Nanobody versus the RelE toxin: what does each CDR position want from this surface?

The awkward thing about this site on the toxin RelE is that it asks for several kinds of chemistry at once. Nonpolar side chains on its strands and helices sit close to lysines, there are acidic residues near the chain's end, and the nearby loops offer backbone groups that can hydrogen bond. A binder that is greasy everywhere would leave the polar groups unsatisfied, while one that is polar everywhere would waste the nonpolar patch. The nanobody's CDR loops have to divide that work among them.

Target, RelE from Alphaproteobacteria: MKIVRTRRYLKDLKRIRATEAKVAALHASIVANPAAGDVVIGLKGVRKIRFPLGNKGKSGGGRAVYLLMIGDDVAVMLKAYAKNEQADLSADDCKAIFSAIKEMTDD
Starting nanobody: EVQLVESGGGLVQPGGSLRLSCTTSTSLSNVWYMGWYRQAPGKQRELVASIIHKRFRNYADSMKGRFTISRDNARNTVFLEMNNLTTEDTAVYYCNADVFLPSGRFRDYWGQGTQVTVSS

Backbone model:
């Protein structure tokens, strides 16, 4: 299974201060069980998975959003956020996810 | 209200080929997901093929190598090319779309279906 990282995802990881160790563990868990994330209702193919997030201050888990393409053996990492910064995907998040996929098709 | 209209169904002999079309009333630039599903009598509706945006395709295992999904954005149409058809492919075929709305939300839409019959 190949992990493809979008520019937005990389910026998100920096914003939530995800450590390299936590990110590597997250990606390994997706490779080991690609369907482990919860299906995002209304965005077919997109899943949301929890991962531990080392942060300062109040504890909080991280969330990662990815597109799973079983036929291509690929997971495209679309977004990450801390549990304490939002509870679920917003309308702006859905717009950003759609835009990220458009950018990847390079047309 | 977004409408999906399937066409191209009909009667075909075993080993034959058929191309289904699904035309949307909205620009495909607003469509996240397009999928083809089928339902044979007495069976549950099953995924045949899907495409996310322009590129990311998925096929049910039994259709892999025989069926191809593609998009023509200029015509607001998604195609399913079906080759080497057998009687087991006889079903009503439905198109499905997740459409990005001006509200910033996605909504799920279905077409009315088109009959495909594979018979001598």

Numbering is sequential along each chain, so the nanobody numbers are not Kabat or IMGT. On the target, the nonpolar part includes L67, M69, V74 and V76 on strands and F98 and I101 on helices. K44, K95 and K102 supply positive charge, and D106 and D107 negative charge. Everything below is computed: a structure prediction model, not a lab measurement, supplied both the poses and the verdicts. Each variant was compared with the template, meaning the best design up to that point.

1. The mutation I52F, in CDR2, came out behind the template in the prediction, so I52 stayed. It replaced a branched aliphatic side chain with a larger, flat aromatic one. Neither version had a confidently modelled interface, so there were no reliable contacts to compare. Both residues are nonpolar, so the extra bulk may have been the problem, but that is only a guess.

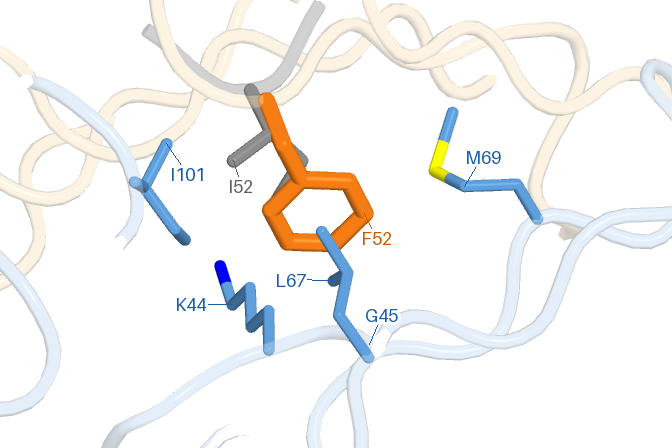
Close-up of I52F, with the old side chain in gray, the new one in orange and target residues K44, G45, L67, M69 and I101 in blue. Dashes in these pictures mark polar contacts in a single prediction; the text goes by what most predictions agree on, which may be fewer bonds.

2. F56W, also in CDR2, came out level with the template and was not carried forward. Phenylalanine and tryptophan are both large aromatics, and tryptophan adds size and a polar NH. The prediction placed neither with confidence, so the contacts can't say whether that extra size was used. The similar character of the two side chains may be why the swap made little difference.

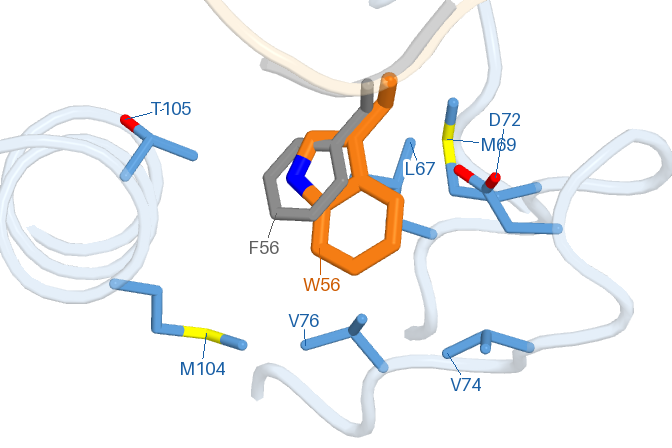
Close-up of F56W, with target residues L67, M69, D72, V74, V76, M104 and T105.

3. With K54R in CDR2, the variant and the template tied in the prediction, and the lysine was kept. The mutation preserved the positive charge and changed the group that carries it. No dependable contacts were modelled for either residue. The shared charge fits a neutral result, though it doesn't prove that the charge mattered.

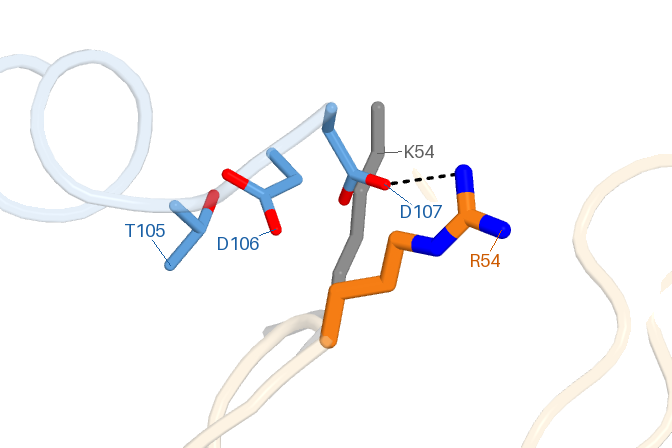
Close-up of K54R, with target residues T105, D106 and D107.

4. F56T came out behind, and the template kept its phenylalanine. Here the large aromatic at position 56 gave way to a small side chain with a hydroxyl. The model wasn't confident of the interface in either case. Set beside F56W, which held level, the result suggests that this position benefits from a large aromatic group.

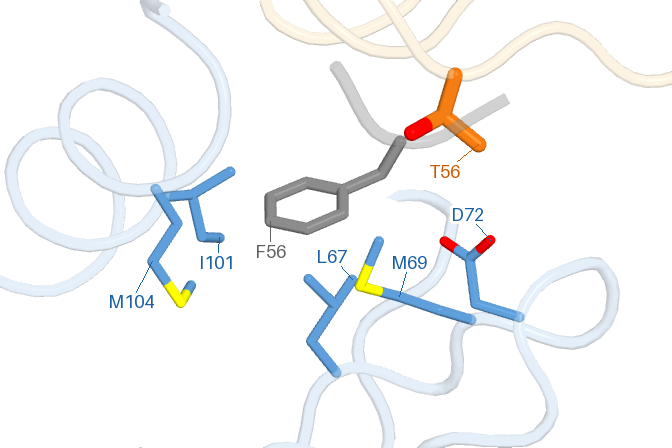
Close-up of F56T, with target residues L67, M69, D72, I101 and M104.

5. I52E put a negative charge where the template had a nonpolar side chain, and it came out behind in the prediction. I52 remained. Trustworthy contacts were missing on both sides of the comparison, so the cause can't be read from the structure. A charged group is costly to bury against nonpolar surface, which is one plausible reason.

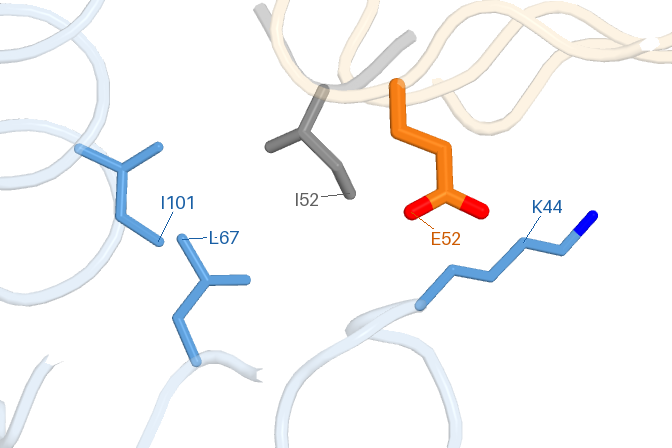
Close-up of I52E, with target residues K44, L67 and I101.

6. I52M fell behind the template too, and was dropped. This is the mildest of the changes at position 52 so far, since methionine is nonpolar and similar in size to isoleucine, but longer, more flexible and unbranched. Without a confident interface, the contacts leave the result unexplained. It does suggest that being nonpolar is not enough here, and that side-chain shape may count as well.

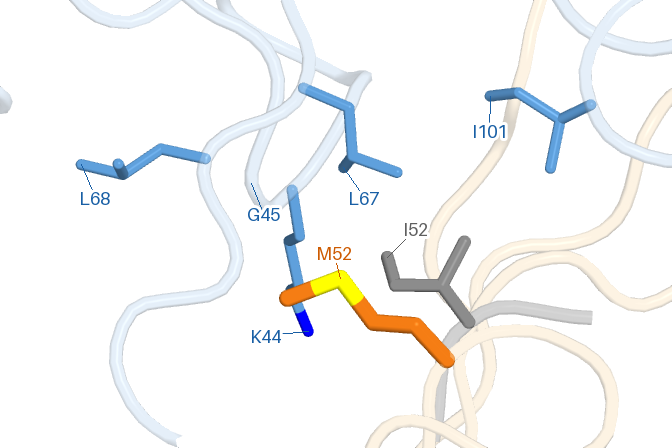
Close-up of I52M, with target residues K44, G45, L67, L68 and I101.

7. D108L, near the end of CDR3, came out level in the prediction, so D108 stayed in the template. The mutation removed a negative charge and added a nonpolar side chain, which is a drastic chemical change. The model gave no reliable contacts for either residue. A neutral result after so large a change hints that this side chain has little influence on the predicted interface.

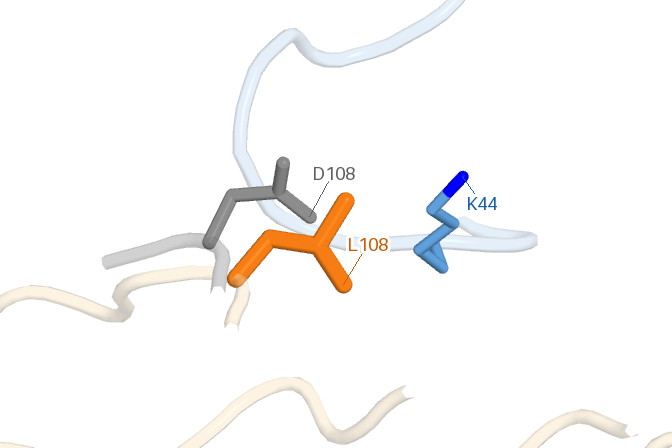
Close-up of D108L, with target residue K44.

8. D98Q, in CDR3, came out ahead in the prediction and became part of the template. The aspartate had no confidently modelled contacts. The glutamine's side chain was predicted to hydrogen bond to the backbone of the target's G42 and K44, and to lie against K44. Glutamine is neutral and a little longer than aspartate, which may suit this loop better. Because the old contacts are unknown, what the aspartate was doing wrong remains open.

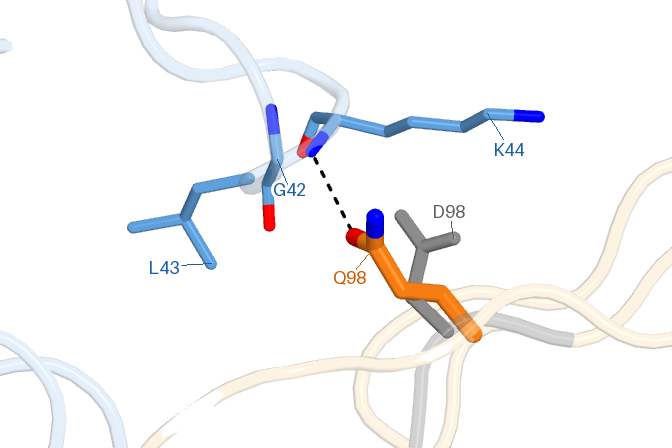
Close-up of D98Q, with target residues G42, L43 and K44.

9. F106L, in CDR3, came out level with the new template, and F106 was retained. The phenylalanine had been modelled against the target's L43, C94 and F98, whereas the smaller leucine kept only L43. Other binder residues shifted: H53 gained contact with T105, F100 gained C94, and K54 lost T105. Those gains may have made up for the smaller side chain, though the prediction doesn't separate the effects.

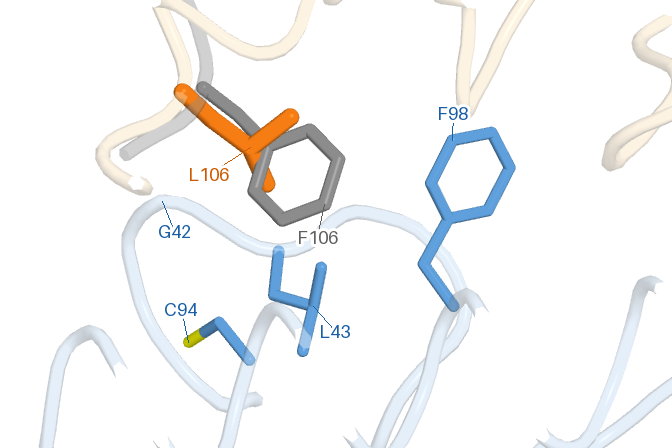
Close-up of F106L, with target residues G42, L43, C94 and F98.

10. R55A, in CDR2, made no real difference in the prediction, and the template kept its arginine. R55 had been modelled with a side-chain hydrogen bond to the backbone of the target's M104 and with packing against T105. Alanine, small and uncharged, was left with only marginal contact with D72 and T105. Losing that much without falling behind suggests that the arginine's contacts contribute little to the predicted binding.

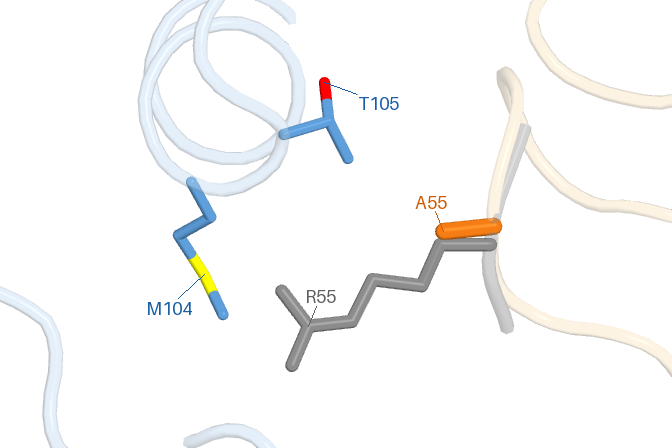
Close-up of R55A, with target residues M104 and T105.

11. Y33T, in CDR1, came out behind, so Y33 stayed. In the template, the tyrosine ring was predicted to rest against K44 of the target. The threonine had no confidently modelled contact at all. Threonine keeps a hydroxyl but has no ring, so the likely loss is the broad aromatic surface that covered the lysine side chain.

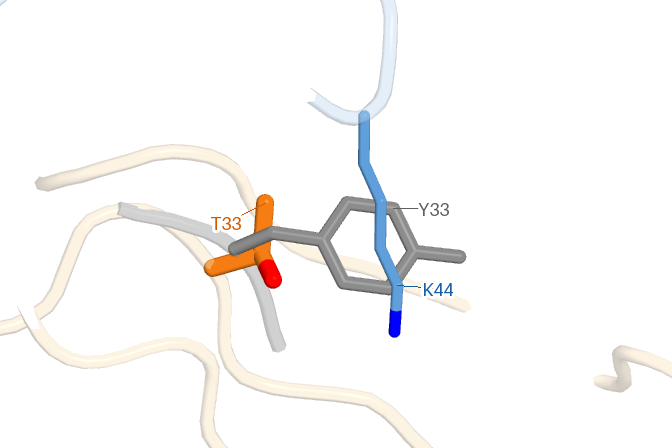
Close-up of Y33T, with target residue K44.

12. I52N came out behind the template, and the isoleucine was kept. By this stage I52 had a modelled role, packing against the target's L67 and M69, both nonpolar. The asparagine had no confident contacts. A polar amide is a poor match for two greasy neighbors, which probably explains this variant. It can't be the whole story at position 52, because nonpolar phenylalanine and methionine also came out behind there.

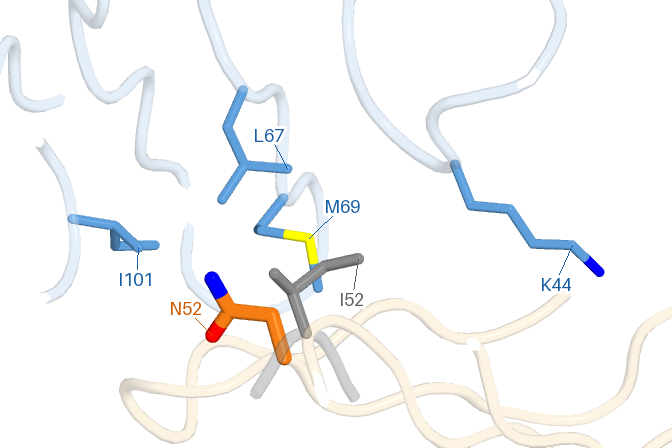
Close-up of I52N, with target residues K44, L67, M69 and I101.

13. H53Y, in CDR2, came out ahead in the prediction and joined D98Q in the template. Histidine had packed on the target's F98, I101 and K102 and hydrogen bonded to T105. Tyrosine kept all three packing partners, added D106, and formed its hydrogen bond with D106 instead of T105. K54 lost its packing on T105. A larger aromatic ring that also carries a hydroxyl plausibly suits a spot where nonpolar and polar residues meet.

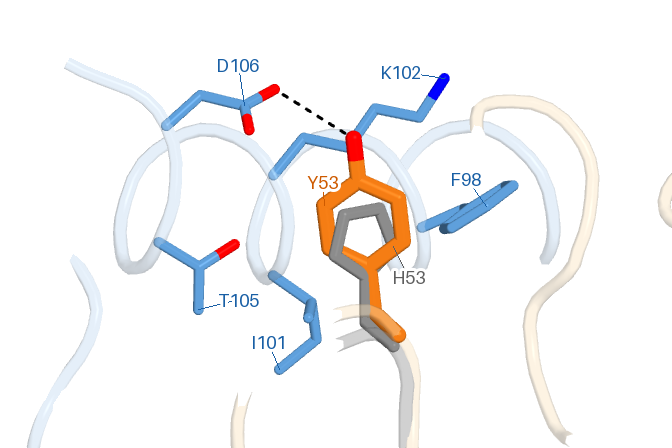
Close-up of H53Y, with target residues F98, I101, K102, T105 and D106.

14. Y53S came out level with the template, which kept Y53. The small serine gave up the packing on F98, I101, K102 and D106, and instead hydrogen bonded to T105 and D107 and touched T105. The surroundings rearranged as well. The binder's I52 lost M69 and K54 lost its salt bridge with D106, while K54 gained packing on D107, F56 gained T105, and framework residue R71 formed a salt bridge with D107. The new polar and charged contacts may have offset the lost ring, so tyrosine is not the only workable choice here.

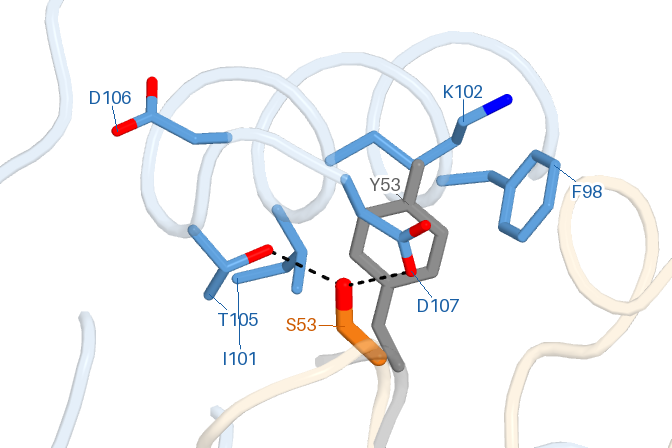
Close-up of Y53S, with target residues F98, I101, K102, T105, D106 and D107.

15. F56Y changed nothing of note in the prediction, and phenylalanine stayed in the template. F56 had been modelled against L67, M69, V74 and V76, a wholly nonpolar group. Tyrosine held on to L67 and M69, lost the two valines and picked up I101. The aromatic ring was preserved and the added hydroxyl made no modelled hydrogen bond, which fits a result with no clear gain or loss.

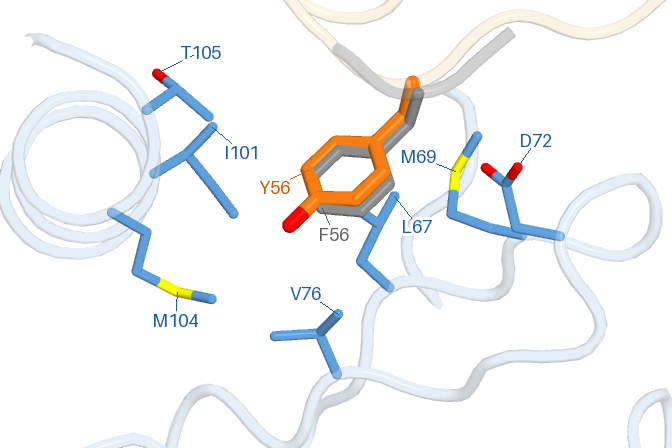
Close-up of F56Y, with target residues L67, M69, D72, V76, I101, M104 and T105.

16. F100Q, in CDR3, came out ahead and was carried forward with D98Q and H53Y. The phenylalanine had packed on the target's K95 and F98, and the glutamine kept only F98. The gains appeared elsewhere: the binder's R105 now made a side-chain hydrogen bond to the backbone of L89 and packed on S90. Those contacts may account for the improvement, since glutamine itself touched less of the target than phenylalanine had. Why this swap should help R105 is not clear from the contacts.

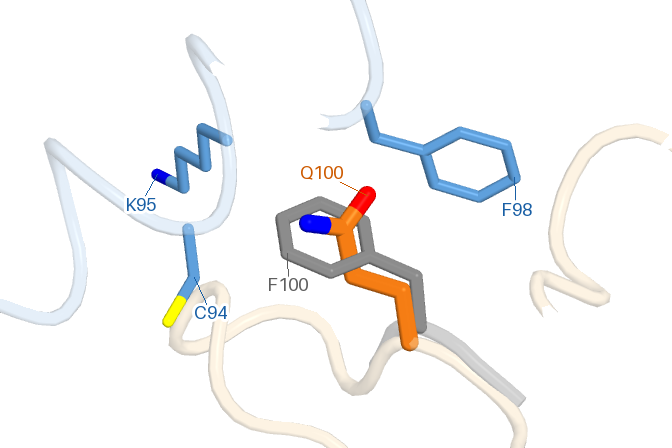
Close-up of F100Q, with target residues C94, K95 and F98.

17. S29Q, in CDR1, came out level, and S29 remained. The binder's contact here was a hydrogen bond from its own backbone to K102 of the target, and it was the same with serine or glutamine. Since the side chain was not part of that contact, it is reasonable that changing it had little effect.

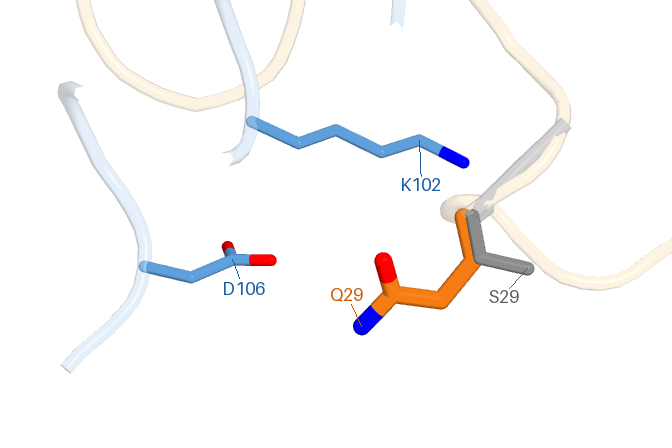
Close-up of S29Q, with target residues K102 and D106.

The best design overall is therefore the starting nanobody with D98Q, H53Y and F100Q. It was predicted to be far better than the start, with an interface modelled at moderate confidence.

Final nanobody: EVQLVESGGGLVQPGGSLRLSCTTSTSLSNVWYMGWYRQAPGKQRELVASIIYKRFRNYADSMKGRFTISRDNARNTVFLEMNNLTTEDTAVYYCNAQVQLPSGRFRDYWGQGTQVTVSS

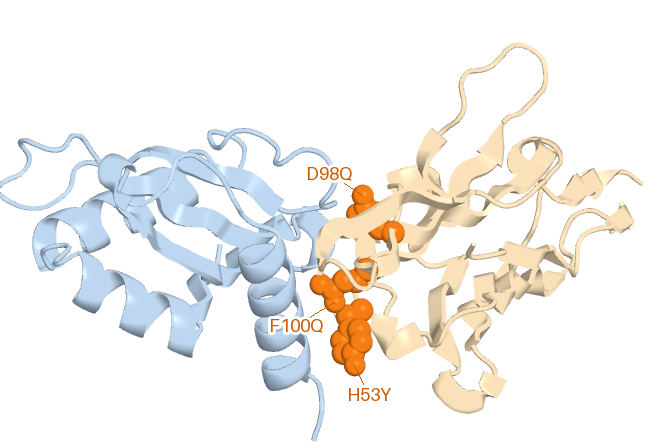
The whole final complex, with the target in pale blue, the binder in pale orange, and the side chains that differ from the start as orange spheres.

So what does this target want? The predictions favor a nonpolar center with polar contacts around it. In CDR2, I52 faces L67 and M69, and all four replacements tested (F, E, M and N) came out behind, so isoleucine is best left alone. F56 covers the same strand residues plus V74, V76 and I101. Tryptophan and tyrosine held level there while threonine fell behind, so keep a large aromatic. W32 in CDR1 packs on L43, V46, I97, F98 and I101 in the final model and looks central, but it was never mutated.

Around that center, Y33 lies against K44, and the loss seen with threonine favors keeping the ring. At position 53, tyrosine improved on histidine by reaching D106, yet serine matched it through different contacts, so treat tyrosine as a good option, not a requirement. K54 forms a salt bridge with D106 in the final model. Arginine tied with lysine in an early template, so a positive charge is the sensible choice, though no uncharged residue was tested.

In CDR3, a neutral side chain that can hydrogen bond to the loop backbone at G42 and K44 is favored at position 98, where glutamine beat aspartate. Glutamine also beat phenylalanine at position 100, with R105 then reaching L89 and S90. R105 itself was not tested. Position 106 accepted leucine in place of phenylalanine, and the side chains at 29, 55 and 108 tolerated the single change tried at each.

The things to avoid, on this evidence, are polar, charged or reshaped side chains at 52, a small polar one at 56, loss of the ring at 33, and aspartate at 98. Each of these lessons comes from one template at a time, and only an experiment could show whether the nanobody binds.